Biochemist: Which surface of desulfoferrodoxin does this nanobody cover?

Structural biologist: Mostly loops, including a glutamate-rich stretch, along with part of a neighboring strand. The structures and binding effects we discuss are all computed, with nothing measured.

Biochemist: The target sequence is: MAEALQVSIAELLTGDVVKNENISGNMKKMSFYVCPICANVIQSVGEGAFCCCGITLPRLEEEEKDDIHMPQVEVMDGEFHVFLEHEMTKEHYISFFAYVTSNYAQFVKLYPEQNAECRFTRRGHGAVYAYCNRHGLYKVLV

The starting nanobody is: QVQLVESGGGLVQPGRSLRLSCAASGYTVSENIMAWYRQAPGKQRELVASIYRSGRTNYADSVKGRFTISRDNGKNTVYLQMNSLKPEDTAVYYCNVRYKDYWGQGTQVTVSS

This is the structural model for those sequences.
Amino acid sequence: MAEALQVSIAELLTGDVVKNENISGNMKKMSFYVCPICANVIQSVGEGAFCCCGITLPRLEEEEKDDIHMPQVEVMDGEFHVFLEHEMTKEHYISFFAYVTSNYAQFVKLYPEQNAECRFTRRGHGAVYAYCNRHGLYKVLV
Amino acid sequence: QVQLVESGGGLVQPGRSLRLSCAASGYTVSENIMAWYRQAPGKQRELVASIYRSGRTNYADSVKGRFTISRDNGKNTVYLQMNSLKPEDTAVYYCNVRYKDYWGQGTQVTVSS
């Protein structure tokens, strides 16, 4: 009973499909997305289309280096101790730290009224990110 | 408190131009990342353009080369110059403080023959 629909369905399914041009999902291309309404955070190995609270979320782009938002990193017995001297109020805070290598990632979500700090297990060279909910995403190499 | 007021929307023919304005209070446009979003009927709200504290700008691919975001820090106002308008640009346009749930009421732009 699906004679005409079978062909029609196949043609519809193979129509205009927009594909991402990610190459194998490289971890060094880790992308971050944040929702301005609910503060949700999405991490992806490659680029994609993500929505939250009725908004298509733009990919966070790395901000230019400044004196305020660059995460400080200390090496301690197989760990990175990551911290920032930064406001941590409901209106203005460091929302997360992330540590990304070629094949490994750790993420720590932070909240207002705590210190902006965390520890990551060292897994080699990579990047540490800090996201400020007012001023954007900042990156240092480790 | 924080208030963003958009203006400059309207009905225009394809190929024409419009300039949207966003007057801000409670937030300093030069010290924040400012953005324009738009929402067509039945669609998600999407980023159109951003202007960063340094003055750097970024655009959605669909408007690149046609739209220009700018600001006047003395007037605490952000602008969106929209050239070569297409029917696909029909939407409500919202001014936004990036990363924050601070939006204006929106201004309707309709591009139609």

Both are numbered sequentially, without an antibody scheme. What does K100Q in CDR3 do?

Structural biologist: Predicted binding is stronger. The binder's Lys100 hydrogen-bonds to the backbone of target Glu91, whereas glutamine only grazes Pro36, Glu91, Asn133 and Arg134. Binder Tyr99 also loses target Val34, and binder Tyr102 its bond to Glu91. The contacts don't explain the gain, though removing a positive charge near Arg134 may help. This becomes the running best.

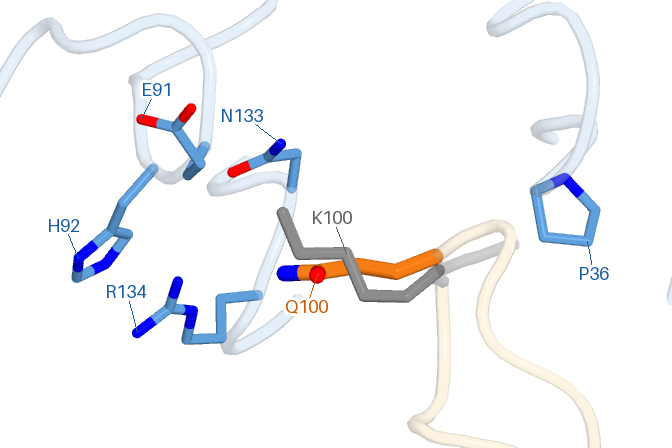
K100Q near target Pro36, Glu91, Asn133 and Arg134, with the old side chain gray, the new one orange and target residues blue. Only one of the repeated predictions is pictured each time, with dashes for its possible hydrogen bonds; the description keeps to bonds found in a majority of the models.

Biochemist: What about S54E in CDR2?

Structural biologist: It is expected to hurt. The serine has no stable contact, and glutamate brings a negative charge near target Glu63, which probably repels it. Ser54 stays.

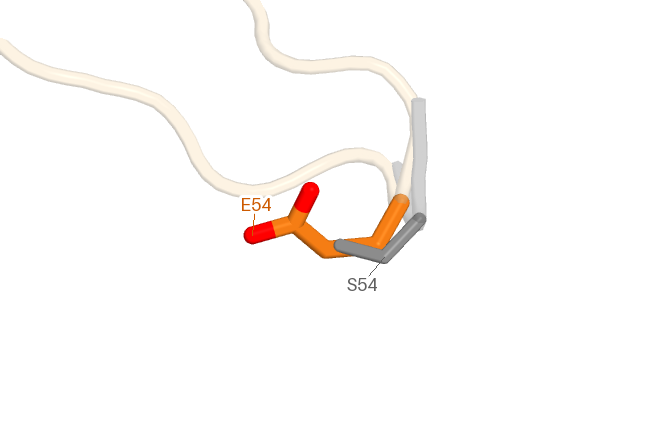
S54E, with no target residue close enough to be drawn.

Biochemist: And Y27D/R98Y/D101Y, across CDR1 and CDR3?

Structural biologist: The modelled interface deteriorates sharply. Binder position 27 loses its hydrogen bond to target Arg134, and Tyr98 rests against Pro58. Tyr101 lies against Pro36 and Ile37 but lacks the aspartate's backbone bond to Pro36. Binder Gln100 gains packing on Arg134, while binder Ile33 leaves His135. No single substitution can be blamed, and none is kept.

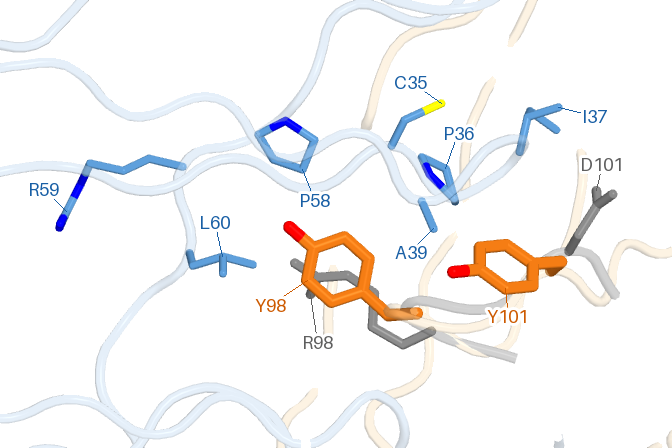
R98Y and D101Y with target Pro36, Ile37, Pro58 and Arg59.

Biochemist: How does Y102R in CDR3 fare?

Structural biologist: Predicted binding is essentially unchanged. Neither side chain keeps a steady hold on the target, so the running best retains tyrosine.

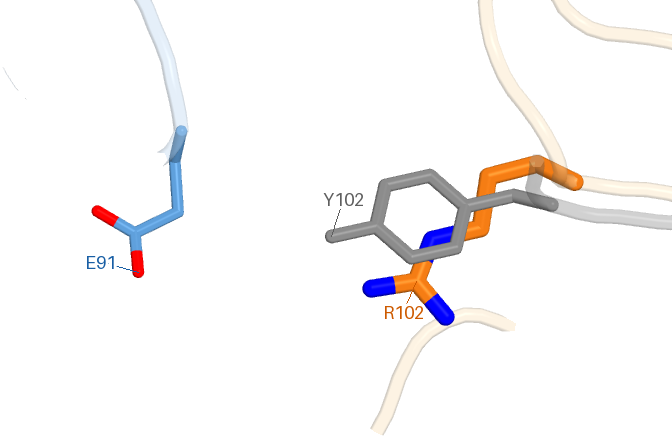
Y102R with target Glu91.

Biochemist: What happens with Y52S/Y99F/Y102D?

Structural biologist: The calculation shows no real preference, so the running best stands. In CDR2, Ser52 only brushes target Glu63, where tyrosine packs, and binder Ser54 gains a hydrogen bond to Glu64. Phe99 keeps the tyrosine's contacts with target Leu60, Tyr131 and Gly136, trading His135 for Val34. Position 102 still makes no stable contact. The ring at 99 may matter more than its hydroxyl, although opposing effects could be cancelling.

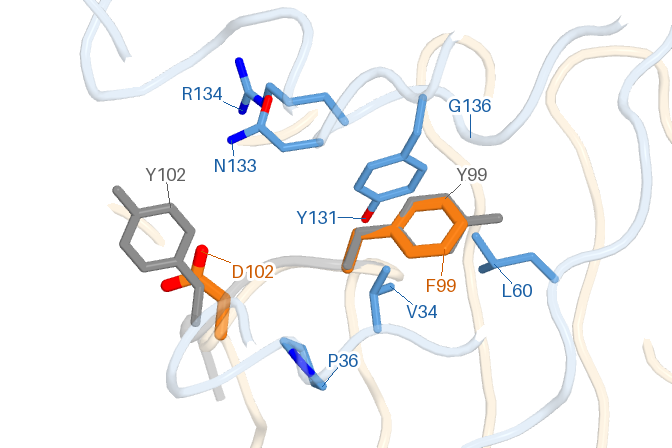
Y99F and Y102D with target Val34, Leu60, Tyr131 and Gly136.

Biochemist: And the lysines of E31K/R56K/Q100K?

Structural biologist: Predicted binding is much weaker, and the complex has no reliable arrangement. In the running best, CDR1's Glu31 skims target His135 and CDR2's Arg56 forms a salt bridge with Glu63. Q100K undoes the earlier favorable substitution, but the starting design docks with that lysine, so it is unlikely to be the whole cause. We keep none.

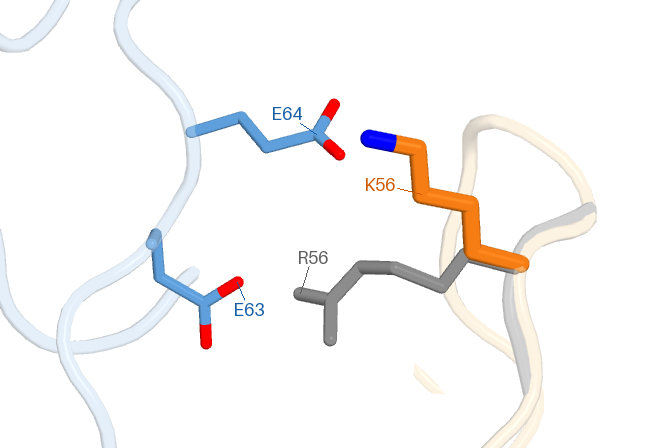
R56K near target Glu63 and Glu64, with the variant laid onto the earlier design's pose.

Biochemist: What does D101F do?

Structural biologist: It is strongly disfavored by the calculation, with no trustworthy docking. Binder Asp101 bonds backbone to backbone with target Pro36 and sits against Ile37. A bulky ring may not fit that close approach, so aspartate stays.

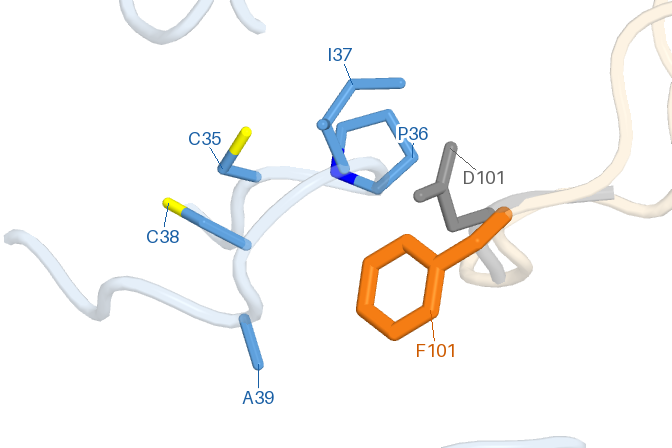
D101F beside target Pro36, Ile37 and Cys38.

Biochemist: What about R98Y alone?

Structural biologist: It is predicted to impair binding, though less than the triple substitution containing it. Binder Arg98 lightly touches target Pro58, Asn133 and Arg134, while tyrosine packs on Pro58 only. That packing apparently cannot replace arginine's reach or charge, and we drop it.

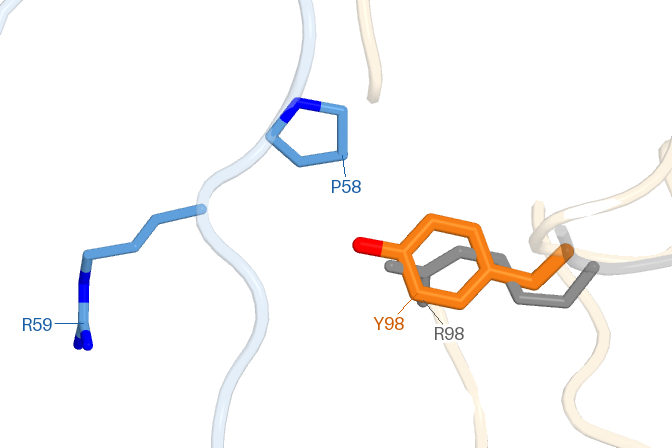
R98Y beside target Pro58 and Arg59.

Biochemist: How about Y99W?

Structural biologist: Predicted binding is far weaker, and the nanobody's placement becomes uncertain. Its Tyr99 nestles among target Leu60, Tyr131, His135 and Gly136, a space that may take one ring but not tryptophan's two. Tyrosine remains.

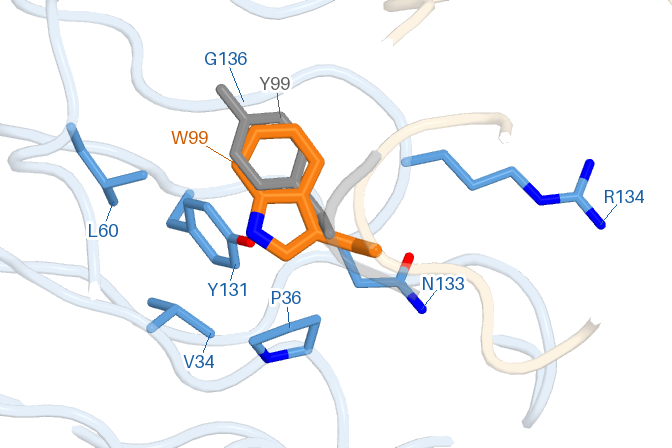
Y99W among target Leu60, Tyr131, Arg134 and Gly136.

Biochemist: And Q100P?

Structural biologist: It is expected to hurt badly, and no convincing complex emerges. The glutamine's contacts are light, so the backbone is the likelier issue. Proline restricts it and removes an amide hydrogen, right between binder Tyr99 and Asp101. We keep glutamine.

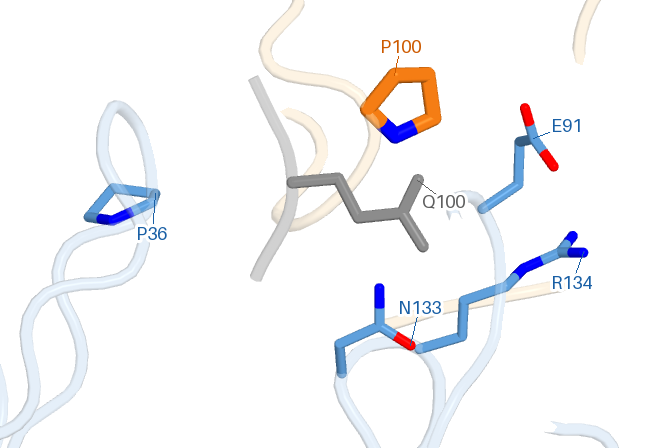
Q100P near target Pro36, Glu91, Asn133 and Arg134.

Biochemist: What does R53S do in CDR2?

Structural biologist: The modelled interface deteriorates. Binder Arg53 forms a salt bridge with target Asp66 and lies against His135. Serine, short and uncharged, keeps neither contact, which probably explains the loss. Arginine stays.

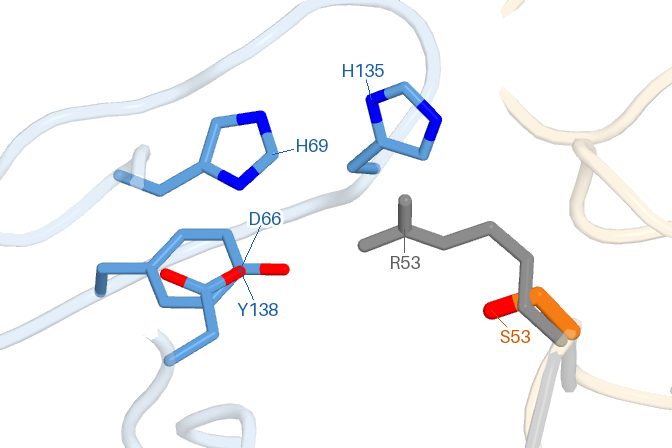
R53S with target Asp66, His69, His135 and Tyr138.

Biochemist: And R98L?

Structural biologist: The calculation disfavors it. Leucine only grazes target Pro58, losing arginine's light contacts with Asn133 and Arg134, and binder Ile33 comes off His135. As with tyrosine, a less polar side chain seems a poor replacement, so Arg98 remains.

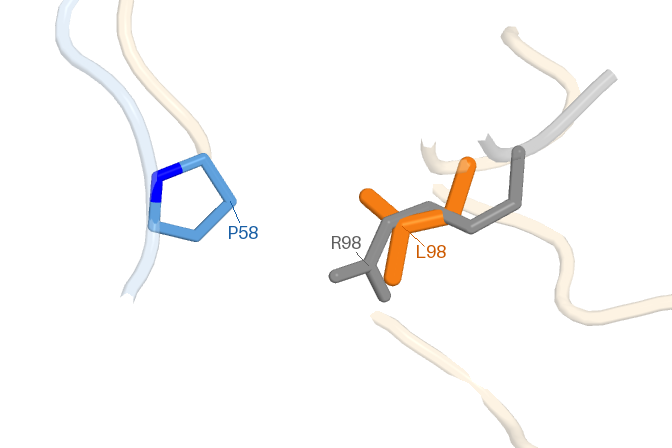
R98L beside target Pro58.

Biochemist: What about R56K/Y99S/D101Y?

Structural biologist: The combination is predicted to impair binding severely, leaving no dependable pose. It alters the binder residues that bridge to target Glu63, fill the space by Tyr131 and bond to Pro36. Their effects can't be separated, and the variant is set aside.

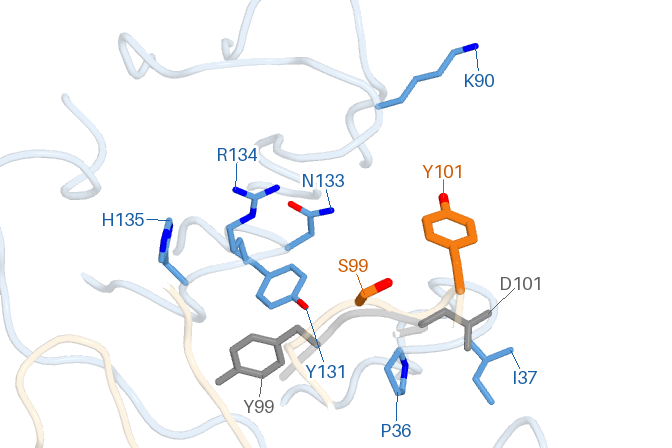
Y99S and D101Y near target Pro36, Ile37 and Tyr131, with the variant laid onto the earlier design's pose.

Biochemist: And R56Y by itself?

Structural biologist: Predicted binding is much weaker, with no credible placement. Tyrosine cannot form arginine's salt bridge to target Glu63, which suggests this acidic loop needs a positive partner. Both variants with Lys56 also fare badly, but they carry other substitutions, so lysine's own effect is unknown. Arg56 stays.

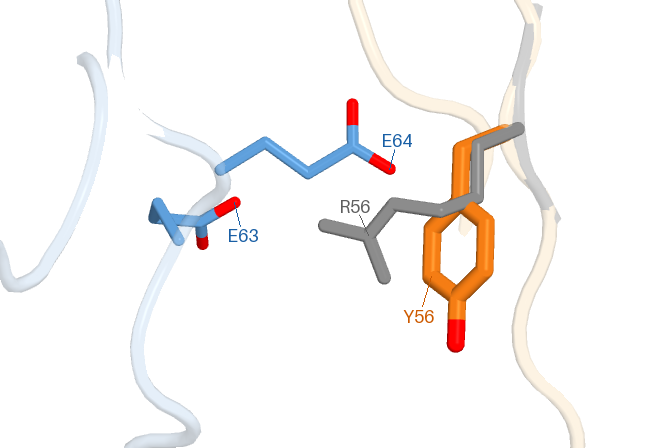
R56Y near target Glu63 and Glu64, with the variant laid onto the earlier design's pose.

Biochemist: How does D101N fare?

Structural biologist: It is favored by the calculation. Asparagine keeps the backbone bond to target Pro36 and the packing on Ile37, so no new contact explains the gain. Plausibly, a neutral side chain of the same size costs less to strip of water beside those nonpolar residues, while the aromatics are too large. Asn101 joins Gln100 in the running best.

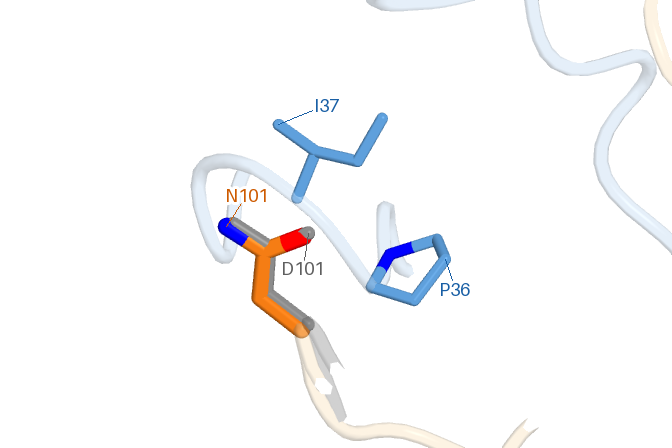
D101N beside target Pro36 and Ile37.

Biochemist: What about N32L/I33H/Y52F, in CDR1 and CDR2?

Structural biologist: The modelled interface improves. Leu32 packs against target Arg134, which asparagine only brushes. His33 gives up isoleucine's packing on His135 for a hydrogen bond to Glu63, and Phe52 rests on Glu63 as tyrosine does. Binder Arg56 loses its Glu63 salt bridge but bonds to the Glu62 backbone. Binder Ser54 gains a hydrogen bond to Glu64, and binder Gln44 one to the Ile55 backbone. The extra packing and bonding may account for the gain, but no substitution earns individual credit. All three are kept.

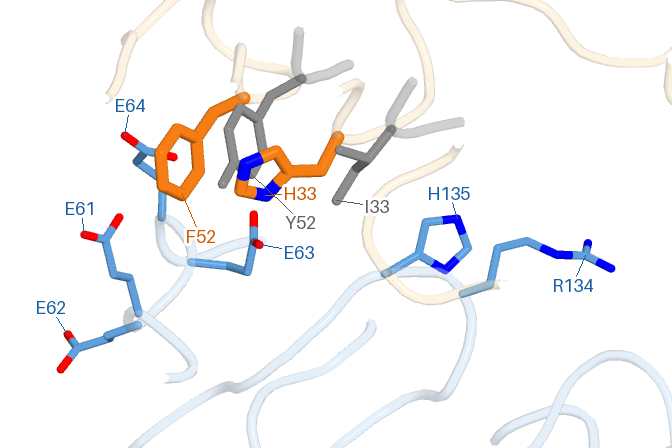
I33H and Y52F with target Glu62, Glu63, Glu64 and His135.

Biochemist: Which design is best overall?

Structural biologist: The one carrying N32L/I33H/Y52F/K100Q/D101N. Its predicted binding is far stronger than the starting design's, and its interface is modelled with confidence.

Its sequence is: QVQLVESGGGLVQPGRSLRLSCAASGYTVSELHMAWYRQAPGKQRELVASIFRSGRTNYADSVKGRFTISRDNGKNTVYLQMNSLKPEDTAVYYCNVRYQNYWGQGTQVTVSS

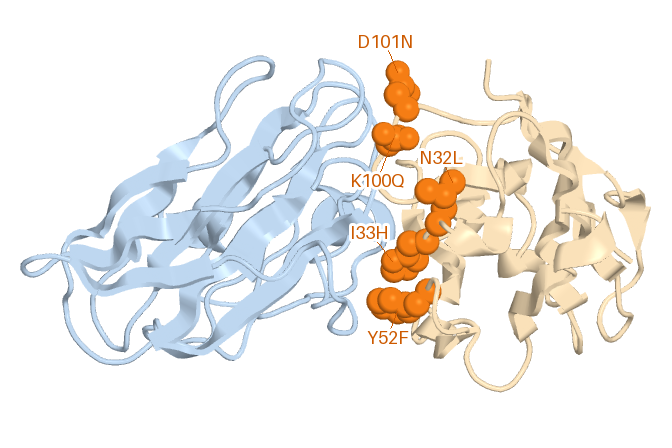
The final complex, with the target pale blue, the binder pale orange and side chains that differ from the start as orange spheres.

Biochemist: So what does this target want from a binder?

Structural biologist: The predictions favor arginines at binder positions 53 and 56, which finally pair with target Asp66 and Glu64, and hydrogen-bond donors such as His33 and Ser54 facing the acidic loop. In CDR3, they favor arginine at 98, a single aromatic ring at 99 against target Leu60 and Tyr131, glutamine at 100 and asparagine at 101. Position 102 appears tolerant.

Binder Tyr27, Leu32 and Gln100 gather around target Arg134. The framework's Tyr37, Gln44, Arg45, Leu47 and Trp103 cover the loop around target Ile55 and Pro58, though none is varied here.

The calculations argue against glutamate at binder position 54, replacing the arginines at 53, 56 or 98 with neutral residues, tryptophan at 99, proline at 100 and bulky rings at 101.